How can a small helical protein grip a surface that mixes oily side chains with charged ones and exposed backbone? Covering the oily parts is favorable, but any polar group that loses its water needs a new partner. That is the problem posed by this site on an endonuclease domain-containing protein from Sphingobacteriaceae.

Target sequence: MSSIIELCRLLRQRETPAEKVLWQYLRNRQLNNKKFLRQFPLCVQSTIKGNTYYIPDFYCAELKLVIEADGPIHLLKKEYDQNRDEVMKALGLTVLRFKNDEIISNTEAVLNTIMAHL

Starting minibinder, 92 residues: MVQTKLFAMYQIDEAGPDARPYIELADKAQTLEELEKVMDAFAKDMAKKPENRAKLLEALDMFEYYGEGTPPPEDEKEFFRKVAEIIKNLLQ

Folding the sequences together gives this model.
Amino acid sequence: MSSIIELCRLLRQRETPAEKVLWQYLRNRQLNNKKFLRQFPLCVQSTIKGNTYYIPDFYCAELKLVIEADGPIHLLKKEYDQNRDEVMKALGLTVLRFKNDEIISNTEAVLNTIMAHL
Amino acid sequence: MVQTKLFAMYQIDEAGPDARPYIELADKAQTLEELEKVMDAFAKDMAKKPENRAKLLEALDMFEYYGEGTPPPEDEKEFFRKVAEIIKNLLQ
């Protein structure tokens, strides 16, 4: 388990510009007093062969809400992203997915969409 | 117990590099009682330095509210309450 914690730390340290923009509004319970975590590991499957972890960009446990900031590489991962979303939905999580361009250039609209789920 | 250990280890990691030895101790815990002892030692060590007060307040907030959304098993919720109480007492 310590290796997934190290990966989450590295992801938090290598924050993208889009993640930085969103975090400024999500941190410190700023949106309706909801606590968001960034790069927090979720165990989505546990088998004899081991554990499967997903690391949402942002996660609110109280709302069962995941927010993903998609970089340009997501086009190479379309099938992976769709399967990932299906697994998270099966666990009762709501997934909101935004492109990095959208987050940076139209921050207010992204925040309004997020607030509609609070 | 897997998600509860991940949560504890994540919170230790958020406290910074001085706390990292406690991540390995938490990973080795085989019971919630053992994990609680690791969290107690971690919190006490953090409390020795006044500059760590903000990190302890963040940890307290996390342990008080984590279980509301993605629940640990019911018998693991008491672990979160016990760790929150440990931290709360150190901040007084």

Every structure and every effect on binding here is a computed prediction, not a measurement. Each trial makes swaps in the best design so far, called the parent. Target residues are always marked as such; all others belong to the binder.

Problem: Trial 1 makes E14L and G69K. Glu14, in helix 1, forms a salt bridge with target Arg12, and loop residue Gly69 grazes target Ala61 and Glu62. How does this pair look for binding?

Solution: Promising: predicted binding improves, and both swaps are kept. Leu14 rests against target Arg12 and Lys69 against target Glu62. Nonpolar contact with arginine's long stem may help, as may the lysine's complementary charge.

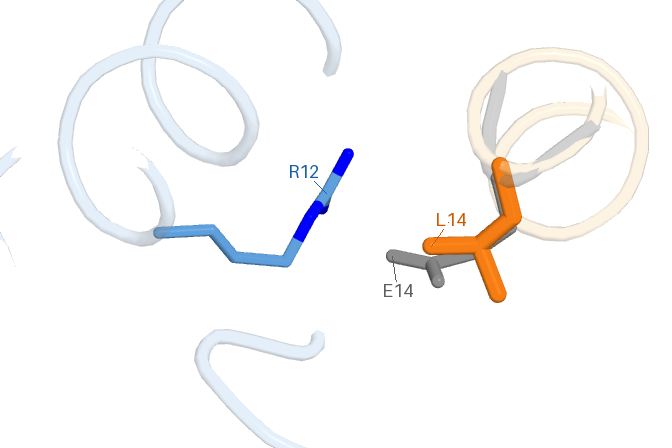
E14L beside target Arg12, with the old side chain in gray, the new in orange and the target in blue. The close-ups each come from a single predicted structure, whose polar contacts are dashed; the text follows the consensus of the predictions, so the two can differ.

Problem: Trial 2 makes Y10D and I23Q. Tyr10, in helix 1, touches target Leu37 and Phe40 and hydrogen-bonds to the backbone of target Arg38. Ile23, in helix 2, meets target Ser2 and Ile5. Is affinity left intact?

Solution: No, predicted affinity drops, and the parent stays. Asp10 pairs with target Arg12, but Asp13 loses that same salt bridge, and Gln23 only brushes target Ile5. Relocating a bridge probably cannot repay the lost packing.

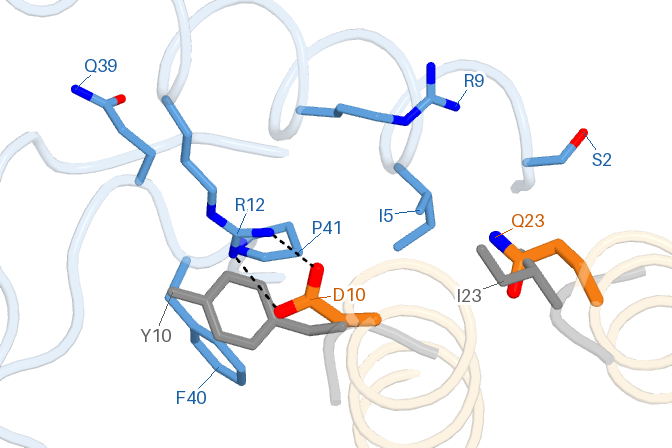
Y10D and I23Q with target Ser2, Ile5, Arg12, Phe40 and Pro41.

Problem: Trial 3 makes E24S and Y65D. Glu24, in helix 2, hydrogen-bonds to target Ser2. Tyr65, in helix 4, touches target Arg29 and hydrogen-bonds to target Glu62 and the backbone of target Lys35. Is binding diminished?

Solution: No; it is predicted to be enhanced, and this variant becomes the parent. Ser24 hardly reaches the target, while Asp65 forms a salt bridge with target Arg29, though close to the like charge of target Glu62. The bridge may offset the tyrosine's lost contacts, but neither swap can claim the gain alone.

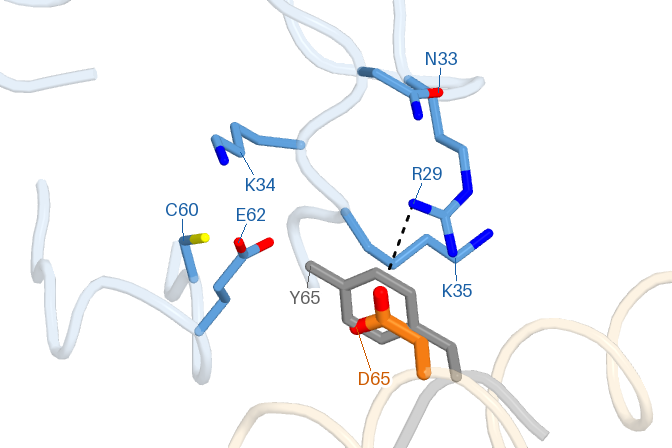
Y65D with target Arg29, Lys35 and Glu62.

Problem: Trial 4 makes S24E, M62S and P72Y. Ser24 grazes target Ser2, Met62 in helix 4 lies against target Lys35 and Leu37, and loop residue Pro72 has no lasting contact. After these swaps, how well does the binder bind?

Solution: Better than before, by prediction, so all three carry forward. The restored Glu24 hydrogen-bonds to target Ser2, Ser62 does so to target Lys35, and Tyr72 skims target Phe40. The added hydrogen bonds plausibly contribute, in unknown shares.

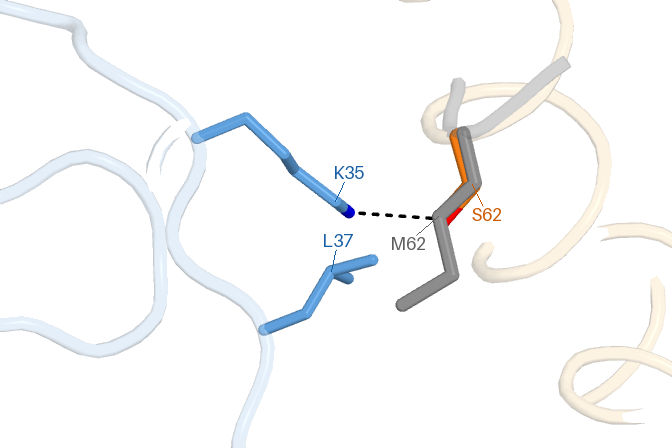
M62S with target Lys35 and Leu37.

Problem: Trial 5 makes Y10F and D61P. Tyr10 touches target Arg12, Leu37 and Phe40 and bonds to the target backbone; Asp61, in helix 4, forms salt bridges with target Arg29 and Lys35. Would binding suffer?

Solution: Yes, it is expected to suffer, and the parent stays. Phe10 keeps the packing but lacks the hydrogen-bonding hydroxyl, and Pro61 gives up the bridges. Either loss could matter, and proline may also strain the helix.

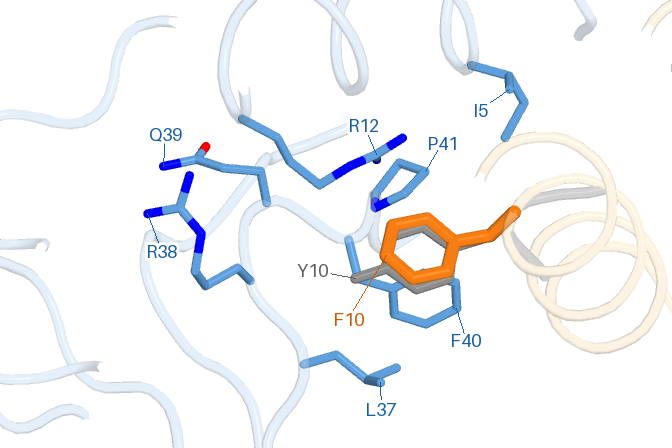
Y10F with target Arg12, Leu37, Arg38 and Phe40.

Problem: Trial 6 makes F7S and E58Q. Phe7, in helix 1, sits against target Leu37 and Phe40; Glu58, in helix 4, pairs with target Lys35. Does this variant bind more tightly or more loosely?

Solution: More loosely, the prediction says, so neither swap is kept. Ser7 reaches only target Phe40, and Gln58 replaces the salt bridge with a hydrogen bond. Less nonpolar cover and weaker charge attraction are both plausible costs.

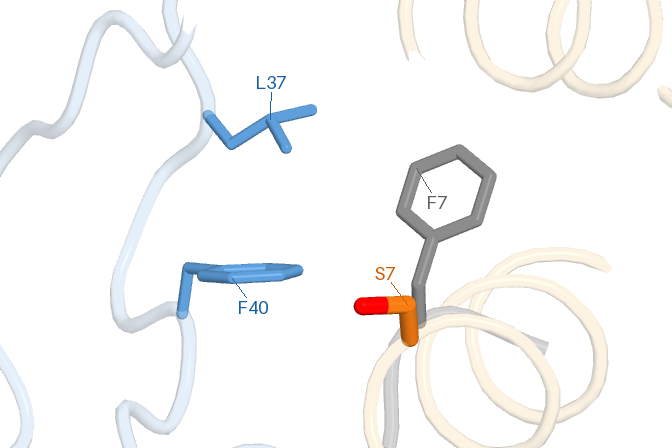
F7S with target Leu37 and Phe40.

Problem: Trial 7 makes M9L and K69R. Met9, in helix 1, touches target Met1, Ser2 and Ile5; Lys69 meets target Glu62 near the like charge of target Arg29. How does binding look?

Solution: Unremarkable, with predicted binding about unchanged, so the parent stays. Leu9 still touches target Met1 and Ile5. Arg69 keeps the lysine's neighbors and also approaches target Lys34. Both swaps conserve side-chain character, which probably explains the tie.

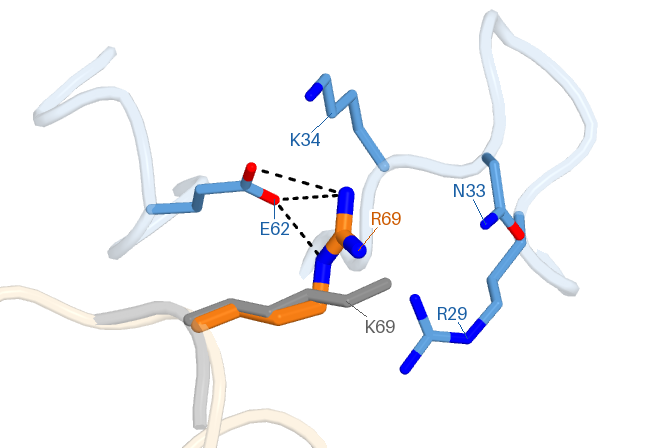
K69R with target Arg29, Lys34 and Glu62.

Problem: Trial 8 makes M9Q and D27E. Met9 covers the target's amino-terminal end, where Asp27, in helix 2, hydrogen-bonds to the backbone of target Met1 and Ser2. Does affinity stay intact?

Solution: Yes, computed affinity is essentially intact, though the parent is retained. Gln9 touches only target Ile5, and Glu27 finds no steady partner. The lost contacts at the very tip of the target may be worth little.

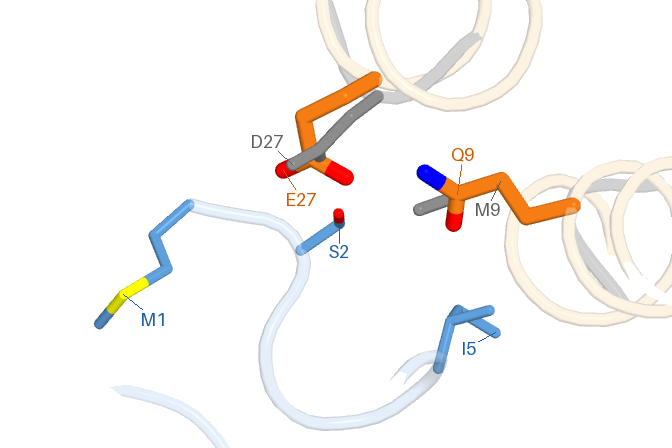
M9Q and D27E with target Met1, Ser2 and Ile5.

Problem: Trial 9 makes Y10W, D13Y and D27L. Tyr10 lies against target Arg12, Leu37 and Phe40, Asp13 in helix 1 forms salt bridges with target Arg9 and Arg12, and Asp27 holds the target's amino terminus. Is binding diminished?

Solution: Yes, it is predicted to be greatly diminished, and the variant is dropped. The binder cannot be placed reliably, so no new contacts can be described. Crowding by larger rings and the loss of acidic groups are possible causes.

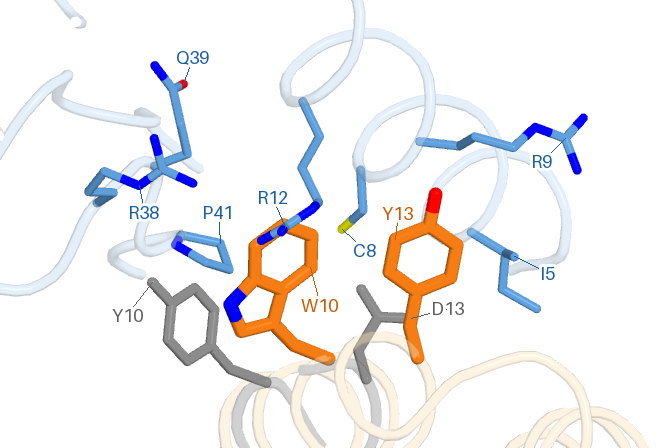
Y10W and D13Y with target Ile5, Arg9, Arg12 and Arg38.

Problem: Trial 10 makes K69H and T70Y in the loop after helix 4, where Lys69 touches target Glu62 and Thr70 touches target Ala61. How well does the binder bind afterward?

Solution: Less well than before, as modelled, and the parent stays. His69 still meets target Glu62, Tyr70 leans on target Tyr59, and Ile23 loses its contacts. A mostly neutral histidine may suit the glutamate less, or the bulky tyrosine may shift the binder.

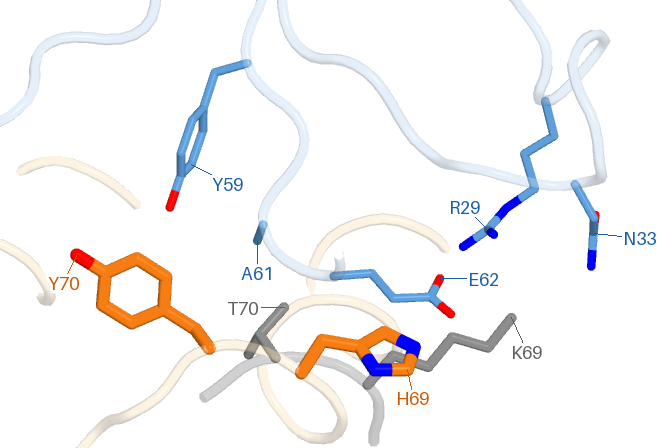
K69H and T70Y with target Tyr59, Ala61 and Glu62.

Problem: Trial 11 makes F7Y and Y10Q. Both original rings touch target Leu37 and Phe40, and Tyr10 bonds to the backbone of target Arg38. Would binding suffer with these swaps?

Solution: Yes, predicted binding suffers, and both are discarded. Tyr7 keeps the phenylalanine's contacts. Gln10 hydrogen-bonds to target Arg12 and the backbone of target Gln39 but no longer reaches target Leu37. New polar bonds seem a poor substitute for the ring, although the hydroxyl on Tyr7 could also carry a cost.

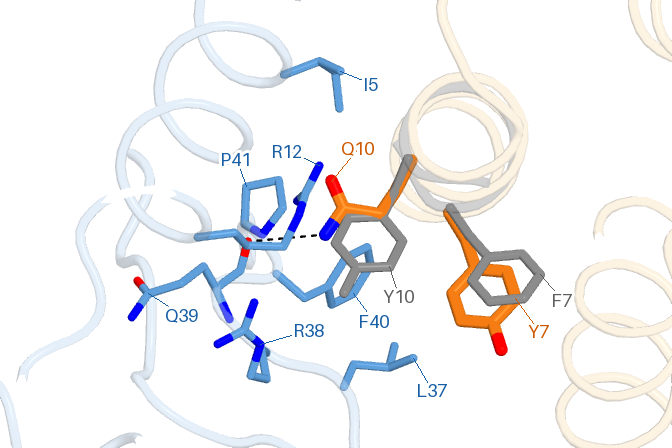
Y10Q and F7Y with target Arg12, Leu37, Gln39 and Phe40.

Problem: Trial 12 makes Y10M, D13Y and D65W. Tyr10 bonds to the target backbone, Asp13 pairs with target Arg9 and Arg12, and Asp65 pairs with target Arg29. Is binding tighter or looser than the parent's?

Solution: Far looser, by computation, so the parent stands. Met10 touches target Ile5, Cys8, Arg12 and Phe40, Tyr13 lies along target Arg9, and Trp65 spreads over target Arg29 and its neighbors. This packing apparently cannot replace the salt bridges and backbone hydrogen bond.

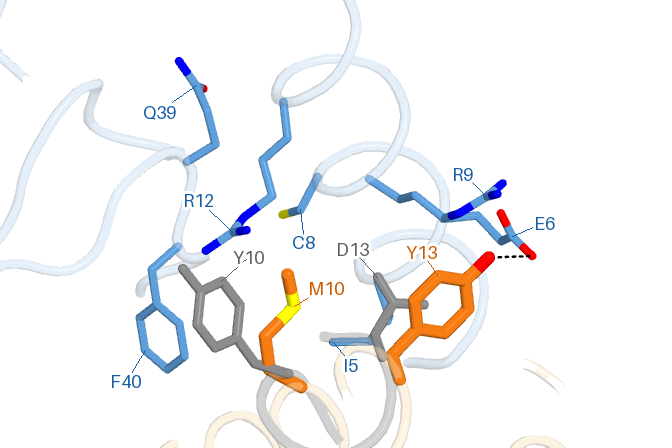
Y10M and D13Y with target Ile5, Cys8, Arg9, Arg12 and Phe40.

Problem: Trial 13 makes K5I, Y10K and D13H, all in helix 1. Lys5 touches target Met1, while Tyr10 and Asp13 both engage target Arg12. How does this set look for binding?

Solution: Poor; predicted binding deteriorates sharply, and nothing is kept. No trustworthy arrangement of the complex emerges. Adding a positive charge and removing a negative one beside the target's arginines may turn attraction into repulsion.

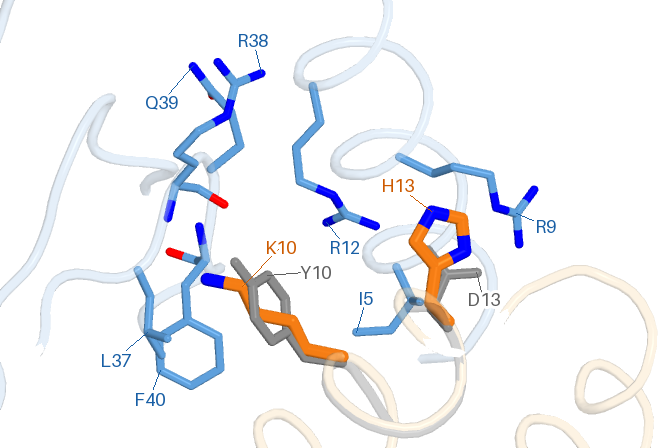
Y10K and D13H, laid onto the parent's pose, with target Arg9, Arg12, Leu37 and Phe40.

Problem: Trial 14 makes L6E, Y10F and Y66E. Leu6, in helix 1, nestles among target Met1, Pro41 and Tyr53; Tyr10 bonds to the target backbone; Tyr66, in helix 4, touches target Leu37 and Ala61. Is affinity preserved?

Solution: No, expected affinity drops steeply, and the parent stays. Glu6 keeps only target Tyr53, now with a hydrogen bond, Phe10 loses the backbone bond, and Glu66 just grazes target Ala61. Placing charges against nonpolar surface probably compounds the missing hydroxyl.

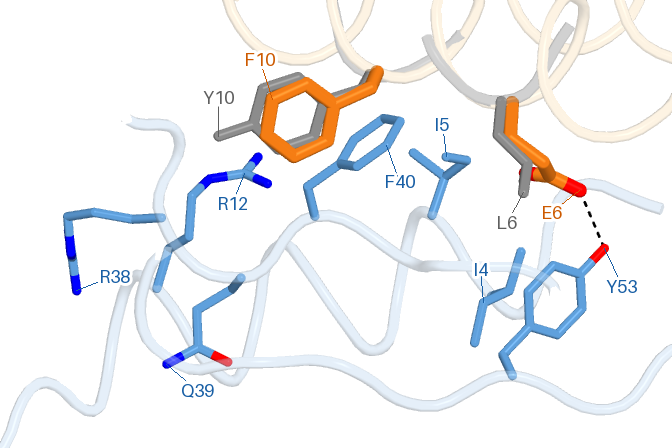
Y10F and L6E with target Arg38, Phe40 and Tyr53.

Problem: Trial 15 makes R20S and S62Y. Arg20, in helix 2, lies against the similarly charged target Arg9, and Ser62 hydrogen-bonds to target Lys35. Is binding diminished here?

Solution: No, predicted binding is about the same, and the parent remains. Ser20 leaves the interface. Tyr62 touches target Lys35 and Leu37 and bonds to the backbone of target Phe36, while Tyr66 loses target Leu37. Gains and losses may cancel.

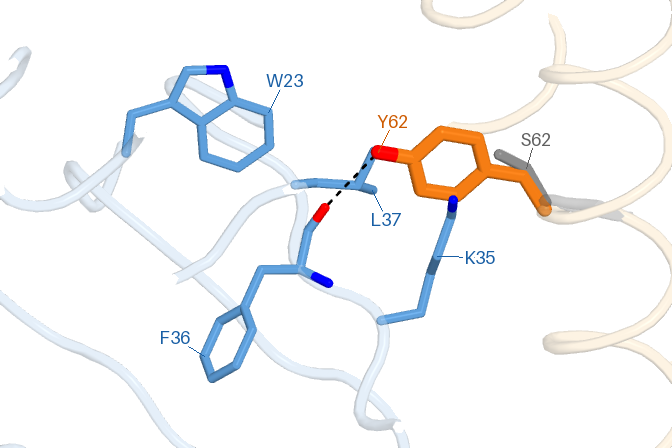
S62Y with target Lys35, Phe36 and Leu37.

Problem: Trial 16 makes R20Y, S62D and D65Y. Arg20 touches target Arg9, Ser62 bonds to target Lys35, and Asp65 pairs with target Arg29. After these swaps, how well does the binder bind?

Solution: About as well as before, by prediction, so the parent stays. Tyr20 hydrogen-bonds to target Arg9, Asp62 forms a salt bridge with target Lys35, and Tyr65 recovers its earlier hydrogen bonds. These may balance the bridge lost at position 65.

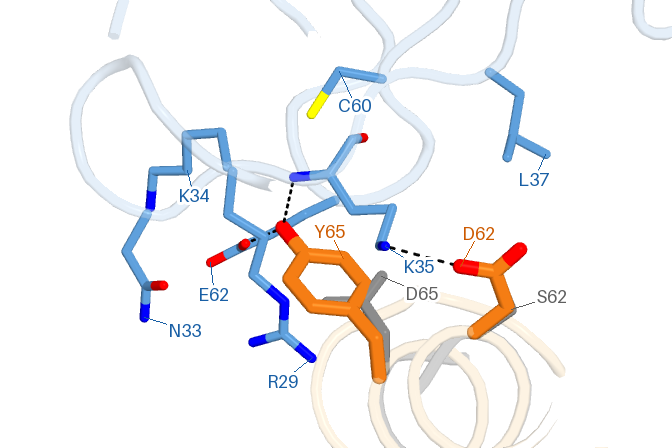
D65Y and S62D with target Arg29, Lys35 and Glu62.

Problem: Trial 17 makes D65L and Y66K. Asp65 pairs with target Arg29, and Tyr66 covers target Leu37 and Ala61. Would binding suffer?

Solution: Yes, modelled binding suffers badly, and both swaps are dropped. Leu65 touches target Lys35 and Glu62 without polar bonds, Lys66 scarcely reaches target Ala61, and Phe7 loses target Leu37. Uncovering that leucine and making helix 4 more positive beside a basic patch are likely costs.

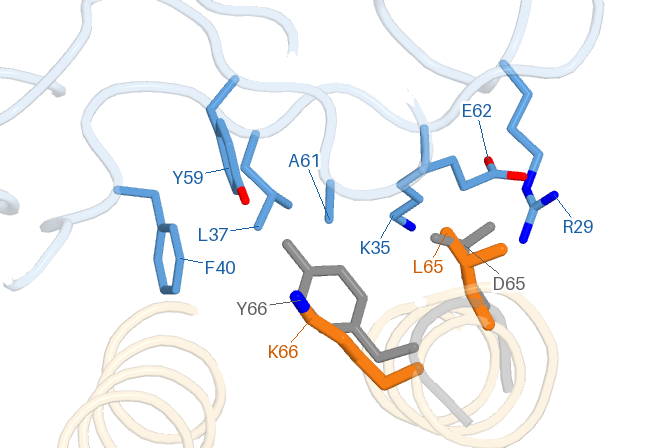
D65L and Y66K with target Arg29, Lys35, Leu37 and Ala61.

Problem: Trial 18 makes M9Q and R20F. Met9 touches target Met1, Ser2 and Ile5, and Arg20 rests on target Arg9. Does the variant bind more tightly or more loosely?

Solution: Much more loosely, according to the prediction, and the parent stays. Gln9 keeps target Met1 and Ile5, Phe20 keeps target Arg9, and Ile23 loses its contacts. These changes do not explain so large a drop, since M9Q and other swaps at position 20 are tolerated in other combinations.

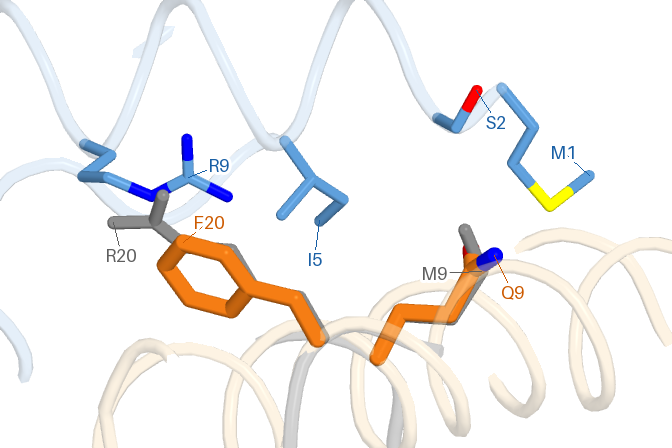
M9Q and R20F with target Met1, Ser2, Ile5 and Arg9.

Problem: Trial 19 makes D27L and D65Y. Asp27 bonds to the backbone of target Met1 and Ser2, and Asp65 pairs with target Arg29. How does this pair look for binding?

Solution: Unremarkable, with computed binding little changed and the parent retained. Leu27 touches target Met1, and Tyr65 hydrogen-bonds to target Glu62 and the backbone of target Lys35. Position 65 seems to accept either aspartate or tyrosine, and the bonds from Asp27 again appear dispensable.

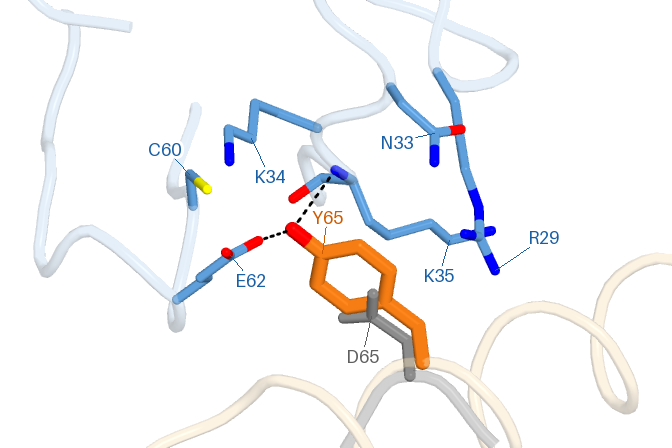
D65Y with target Arg29, Lys34, Lys35 and Glu62.

The best design overall is the one from trial 4, which differs from the start by E14L, M62S, Y65D, G69K and P72Y. It is predicted to bind far better than the start, with a confidently modelled interface.

Final sequence: MVQTKLFAMYQIDLAGPDARPYIELADKAQTLEELEKVMDAFAKDMAKKPENRAKLLEALDSFEDYGEKTPYPEDEKEFFRKVAEIIKNLLQ

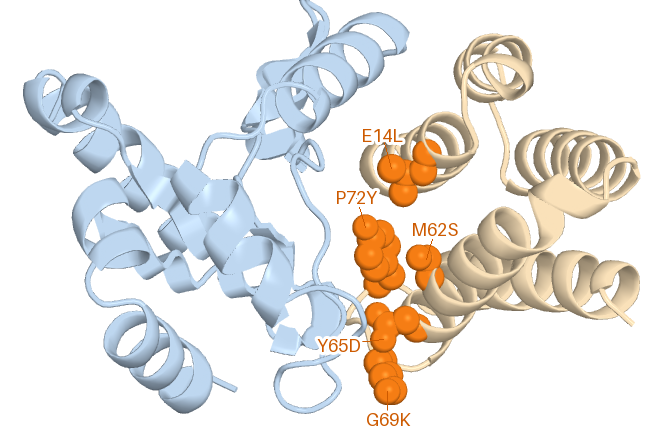
The whole final complex, with the target in pale blue, the binder in pale orange and the side chains that differ from the start as orange spheres.

The predictions favor a binder anchored by helix 1, with nonpolar side chains at positions 6 and 7 against target Leu37, Phe40, Pro41 and Tyr53. They favor tyrosine at position 10, which supplies both a ring for packing and a hydroxyl for the backbone of target Arg38, and aspartate at position 13, facing target Arg9 and Arg12. Every variant replacing one of these residues fares worse, though always alongside other swaps.

In helix 4, the predictions favor acids at positions 58 and 61 toward the basic patch of target Arg29 and Lys35, and a ring at position 66 over target Leu37. Positions 62 and 65 allow a choice of hydrogen-bonding side chains: serine, aspartate or tyrosine at the former, aspartate or tyrosine at the latter. Leu14 and Lys69 are favored as a pair. Position 27 is fairly permissive, while tolerance at 9 and 20 depends on the combination.

The changes to avoid, on these predictions, are putting charges against the nonpolar patch, adding positive charge to the residues that anchor helix 1 beside the target's arginines, and trading the central salt bridges and backbone hydrogen bond for bulk alone.